Antibody Fv variants against the BMC domain of CcmO

The target was the BMC domain of the carboxysome assembly protein CcmO from Synechococcus sp.

Target sequence: ALGVICTRSFPAVVGTADMMLKSADVTLIGYEKTGSGFCTAIIRGGYADIKLALEAGVATARQFEQYVSSTILPRPQGNLEAVLP

Starting Fv, heavy and light chains: VH: EVQLLESGGGLVQPGGSLRLSCAASGFTFSSYSMSWVRQAPGKGLEWVSSISSDGPDTYYADSVKGRFTISRDNSKNTLYLQMNSLRAEDTAVYYCARNGEDGNSGSVAMVVWGQGTTVTVSS VL: QAVLTQPASLSASPGASASLTCTLRSGISVGPYFIYWYQQKPGSPPQYLLRYLTDDLKQQGSGVPSRFSGSKDASANAGILLISGLQSEDEADYYCMILSSKVRVFGGGTKLTVL

The site on the target comprised helix residues M19, K22, S23, Y47, A48, D49, K51, L52, E55, A56 and A59, the loop of A24, D25 and V26, and strand residues T27 and R44. Numbering runs sequentially along each chain and follows no antibody scheme. All structures and changes in binding described here were computed, and none was measured.

Round 1 tested heavy-chain G103D in CDR-H3, where the glycine had only grazed target Y47 and A48. Predicted affinity rose slightly, and the replacement was kept. The aspartate found no lasting partner. Elsewhere, heavy-chain Y59 met target D25 and light-chain L57 reached target A59, while light-chain R51 left target L52 and light-chain K102 lost its salt bridge to D25. Any benefit was probably indirect.

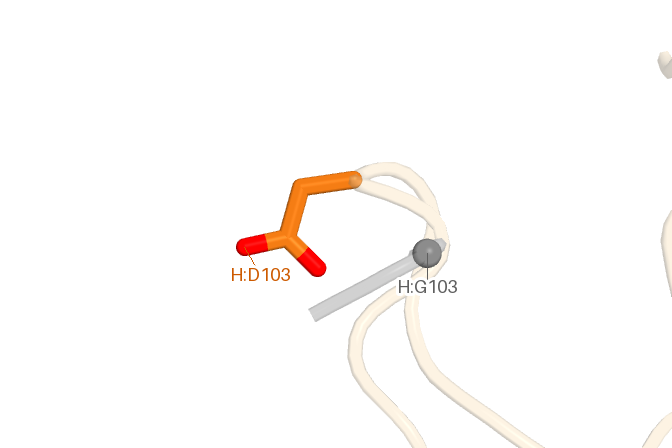
Heavy-chain G103D with the old binder laid onto the new pose, old side chain gray and new one orange; target residues, blue in these close-ups, are too distant to be drawn here. In every panel, a dashed line is a polar contact in that particular model; only those that persist from model to model count as bonds in the text.

Round 2 made light-chain L57I in CDR-L2. The leucine had rested against target E55, A56 and A59. Predicted affinity fell steeply against the best design so far. No reliable pose emerged, but the branch near isoleucine's backbone may have fitted this helix face poorly.

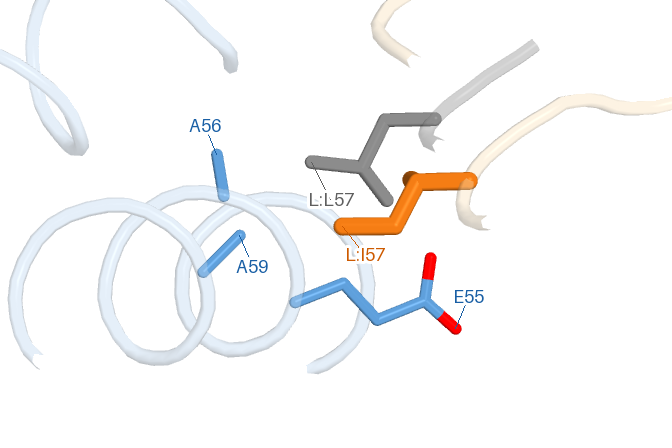
Light-chain L57I with target E55, A56 and A59.

In round 3, light-chain P32L replaced a CDR-L1 proline that lay against target K22. The result was a large fall in predicted affinity. The complex could not be modelled with confidence, so crowding by the larger leucine was only a possible cause.

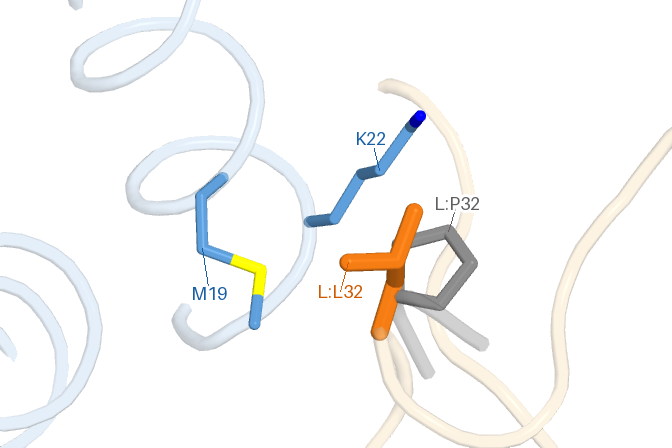
Light-chain P32L with target M19 and K22.

Round 4 tried light-chain P32S at the same proline beside target K22. Predicted affinity rose, and the serine was carried forward with heavy-chain G103D. It only brushed target M19 and K22. Light-chain R51 regained target L52, and the two contacts gained in round 1 disappeared. Taken with the leucine result, this suggested a preference for a small side chain, perhaps with more backbone freedom than proline allows.

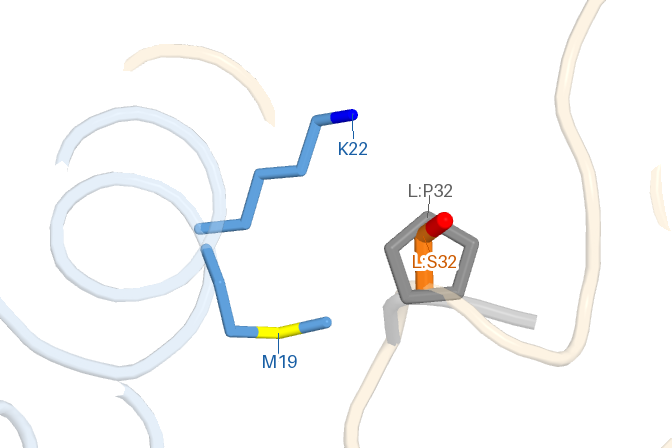
Light-chain P32S with target M19 and K22.

Light-chain K102Y, in round 5, changed a CDR-L3 lysine that hydrogen-bonded to the backbone of target V26. Predicted affinity held about level, so the lysine stayed. Tyrosine made the same bond and also leaned on target D25, which implied that a positive charge was dispensable here.

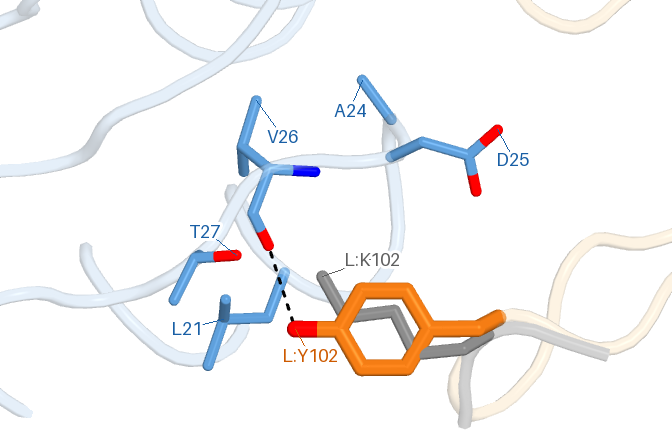
Light-chain K102Y with target L21, A24, D25, V26 and T27.

Round 6 introduced heavy-chain G106D in CDR-H3, at a glycine in faint contact with target A48, D49 and L52. Predicted affinity probably fell. The aspartate touched A48 but sat close to the like charge of D49, and heavy-chain S107 lost its hydrogen bonds to D49. Repulsion between the carboxylates may have displaced the loop.

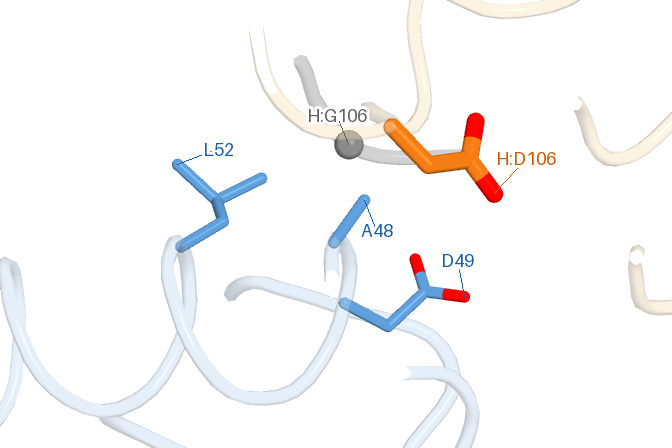
Heavy-chain G106D with target A48, D49 and L52.

In round 7, light-chain F34Y added a hydroxyl to the CDR-L1 ring lying against target S23 and L52. There was little change in predicted affinity, and the replacement was not adopted. Tyrosine retained both partners, so the shared aromatic ring seemed to be what mattered.

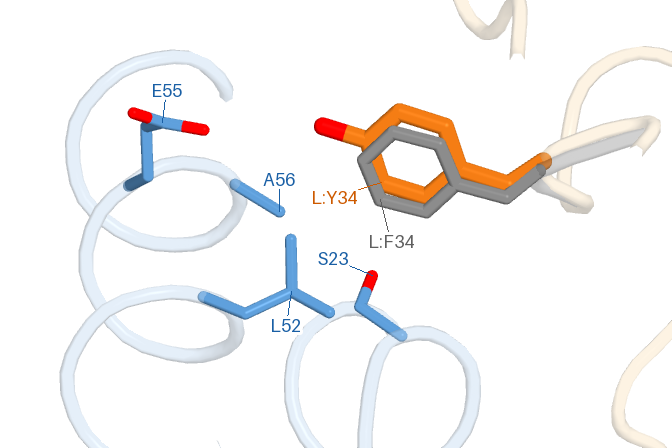
Light-chain F34Y with target S23, L52, E55 and A56.

Round 8 tested heavy-chain D57W in CDR-H2, where the aspartate formed a salt bridge with target R44. Predicted affinity fell. Tryptophan lay against target R44 and G45, and light-chain K102 recovered its salt bridge to target D25. The bulky ring may have suited this polar edge poorly, as the missing charge need not have been the cause.

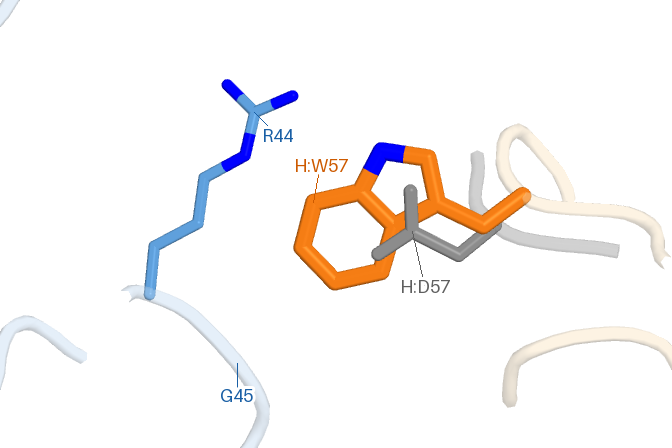
Heavy-chain D57W with target R44 and G45.

Heavy-chain P56G, in round 9, replaced a CDR-H2 proline that had no persistent contact with the target. Predicted affinity was essentially unchanged, and the proline remained. Glycine found no partner either, and the added flexibility appeared to matter little.

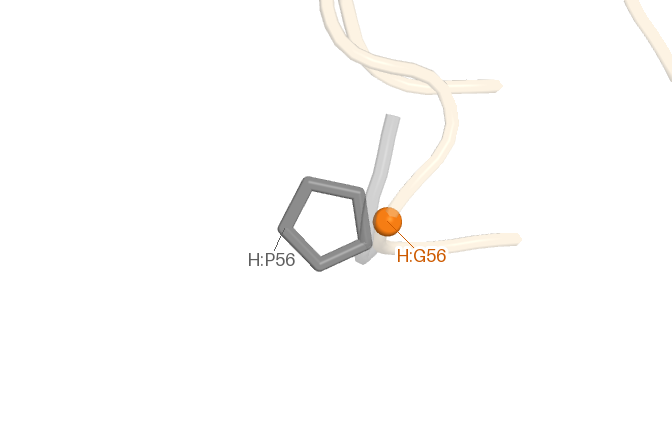
Heavy-chain P56G, with no target residue near enough to draw.

Round 10 returned to the lysine bonded to the backbone of target V26, with light-chain K102V. A fall in predicted affinity was likely, though uncertain. Valine touched target D25, V26 and T27 without the hydrogen bond, and the pose shifted, breaking the bonds from heavy-chain D57 to target R44 and from heavy-chain S107 to target D49. Lysine and tyrosine both offer a hydrogen-bond donor on a long side chain, which may have helped hold the Fv in place.

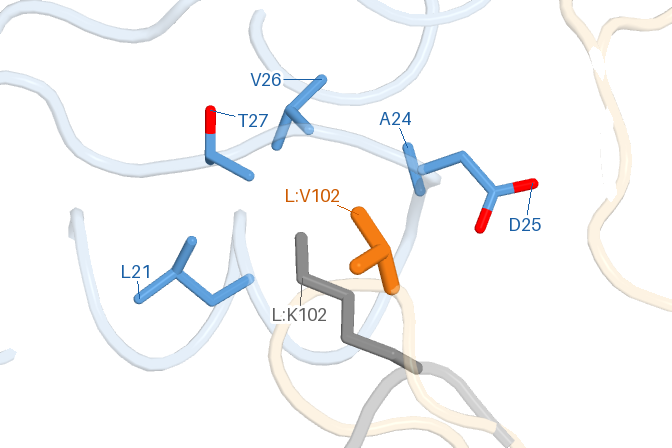
Light-chain K102V with target L21, A24, D25, V26 and T27.

In round 11, heavy-chain Y59F removed the hydroxyl from a CDR-H2 tyrosine that had no stable target contact in the best design so far. Predicted affinity probably dropped. Phenylalanine had no stable contact either, leaving the result unexplained.

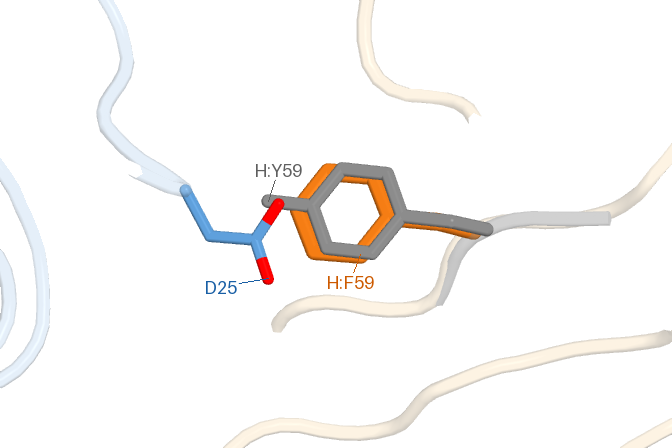
Heavy-chain Y59F with target D25.

Round 12 made light-chain G31Y in CDR-L1, where the glycine just reached target M19. This lowered predicted affinity. The tyrosine did not settle on the target, and the heavy-chain contacts rearranged: its N104 gained a hydrogen bond to target K51, while its V108 left target A24 and its S107 backbone released target D49. A large ring in place of glycine may have reshaped the loop and disturbed the wider fit.

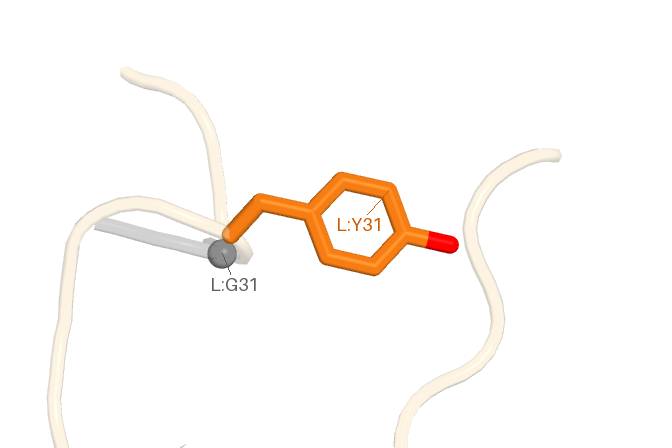
Light-chain G31Y, with no target residue near enough to draw.

Heavy-chain G100A, in round 13, added a methyl group to a CDR-H3 glycine with no regular target partner. Predicted affinity went down. Alanine also lacked a partner, but heavy-chain D103 formed a salt bridge with target K51 as heavy-chain D57 lost its bridge to target R44. That exchange did not clearly explain the fall; the glycine may have permitted a favorable loop shape.

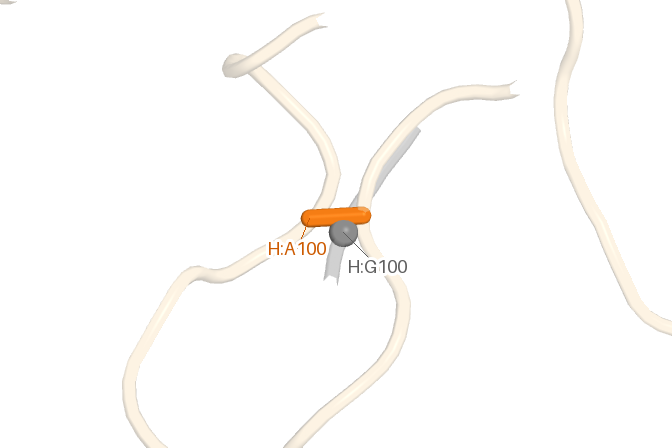
Heavy-chain G100A, with no target residue near enough to draw.

Round 14 tested light-chain R104N in CDR-L3, at an arginine salt-bridged to target D25. Predicted affinity fell sharply, and there was no trustworthy pose to inspect. Asparagine is shorter and neutral, so it presumably could not replace the charge pairing.

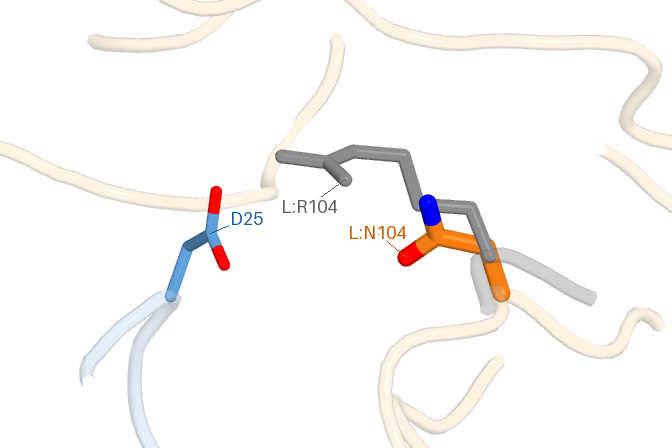
Light-chain R104N with target D25.

In round 15, light-chain R51F changed a framework arginine that rested on target L52. The fall in predicted affinity was large, and the Fv could not be placed reliably. Although phenylalanine often pairs well with leucine, its rigid ring may not have fitted the space occupied by the flexible arginine.

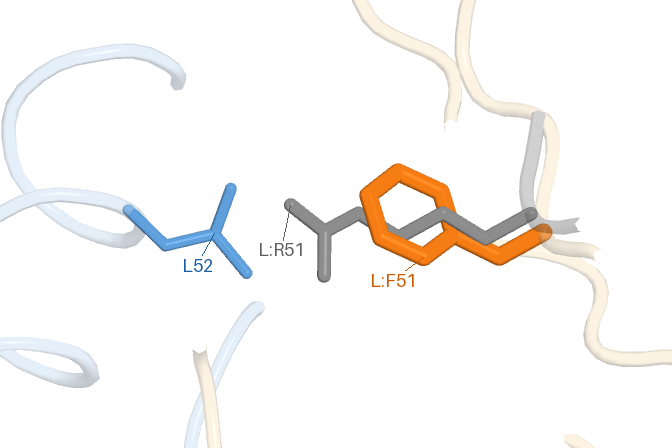
Light-chain R51F with target L52.

Round 16 made heavy-chain N104D in CDR-H3, where the asparagine touched target A48. Predicted affinity declined. The aspartate lay against target Y47 instead, heavy-chain D54 gained hydrogen bonds to the backbone of target A1 and G45, and light-chain Y33 lost target K22. Since asparagine and aspartate are similar in size, the new charge was the likely cause.

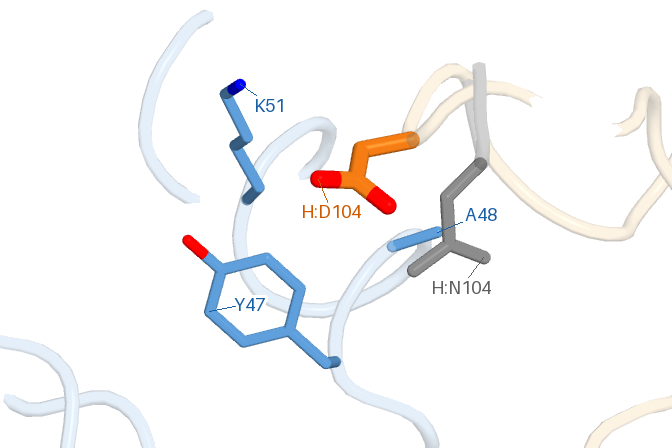
Heavy-chain N104D with target Y47, A48 and K51.

Heavy-chain D57Q, in round 17, revisited the aspartate paired with target R44. Predicted affinity stayed about the same, and the aspartate was retained. Glutamine made no lasting contact, suggesting that the salt bridge contributed little and that tryptophan's cost had come from its bulk.

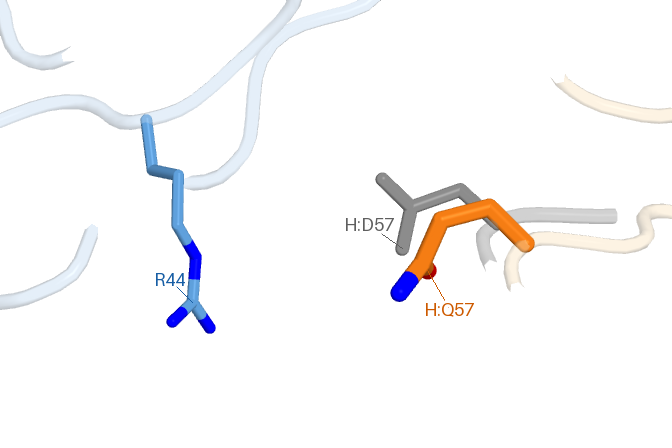
Heavy-chain D57Q with target R44.

Round 18 tried light-chain L99M in CDR-L3, at a leucine lying against target A24. Predicted affinity hardly moved, and the leucine stayed. Methionine covered A24 too. Light-chain S101 gained a backbone hydrogen bond with target L21, while light-chain K102 lost its bond to target V26, among other shifts that apparently balanced out.

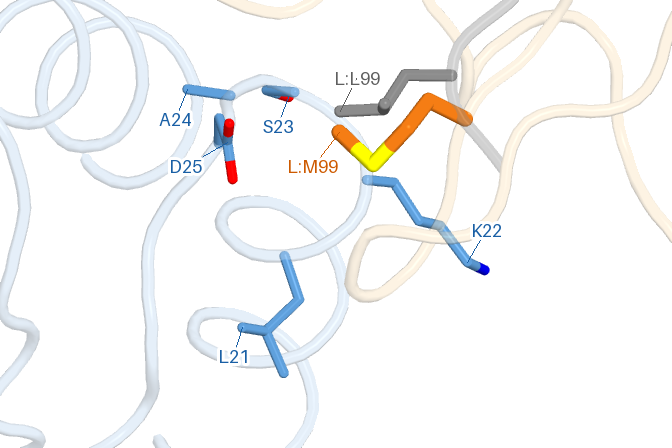
Light-chain L99M with target L21, K22, S23, A24 and D25.

In round 19, heavy-chain S107H replaced a CDR-H3 serine that hydrogen-bonded to target D49 through both its backbone and its side chain. Predicted affinity rose greatly, and the replacement was kept. Histidine preserved the backbone bond, gave up the side-chain bond and settled against target A48, while heavy-chain N104 came to rest on target Y47. The ring probably covered the small alanine better than serine could, outweighing the lost bond.

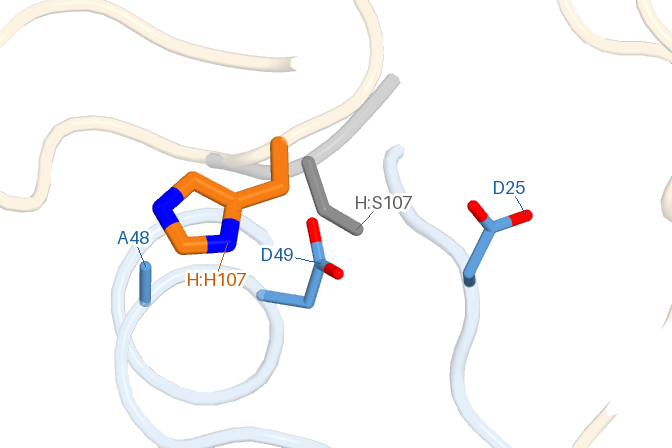
Heavy-chain S107H with target D25, A48 and D49.

The best design overall combined heavy-chain G103D and S107H with light-chain P32S. Its predicted affinity was far above that of the start, and its interface was modelled with confidence.

Final Fv: VH: EVQLLESGGGLVQPGGSLRLSCAASGFTFSSYSMSWVRQAPGKGLEWVSSISSDGPDTYYADSVKGRFTISRDNSKNTLYLQMNSLRAEDTAVYYCARNGEDDNSGHVAMVVWGQGTTVTVSS VL: QAVLTQPASLSASPGASASLTCTLRSGISVGSYFIYWYQQKPGSPPQYLLRYLTDDLKQQGSGVPSRFSGSKDASANAGILLISGLQSEDEADYYCMILSSKVRVFGGGTKLTVL

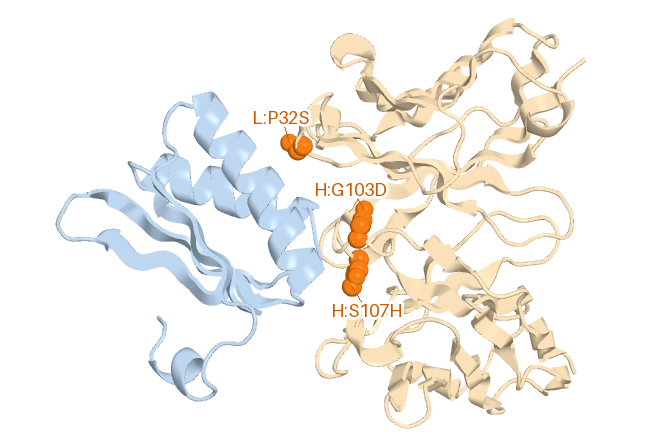
The whole final complex, with the target pale blue, the binder pale orange and the side chains that differ from the start as orange spheres.

At target Y47, A48 and D49, the predictions favored histidine at heavy-chain 107, with its backbone bonded to D49, and neutral asparagine at heavy-chain 104. Aspartate was disfavored at heavy-chain 104 and probably at 106, but slightly favored at 103, where it stayed clear of the target. At the target loop of A24 to V26, they favored arginine at light-chain 104 to pair with D25, leucine or methionine at light-chain 99 over A24, and probably a long hydrogen-bond donor at light-chain 102.

Along the target helices, the preferred light-chain residues were a small serine at 32 beside target K22, an aromatic ring at 34 and arginine at 51 against target L52, and leucine at 57 against target E55 and A56. Heavy-chain 57 accepted aspartate or glutamine, so a salt bridge to target R44 appeared optional. The predictions argued against tryptophan there, against enlarging the glycines at light-chain 31 and heavy-chain 100, and most strongly against light-chain P32L, R51F, L57I and R104N.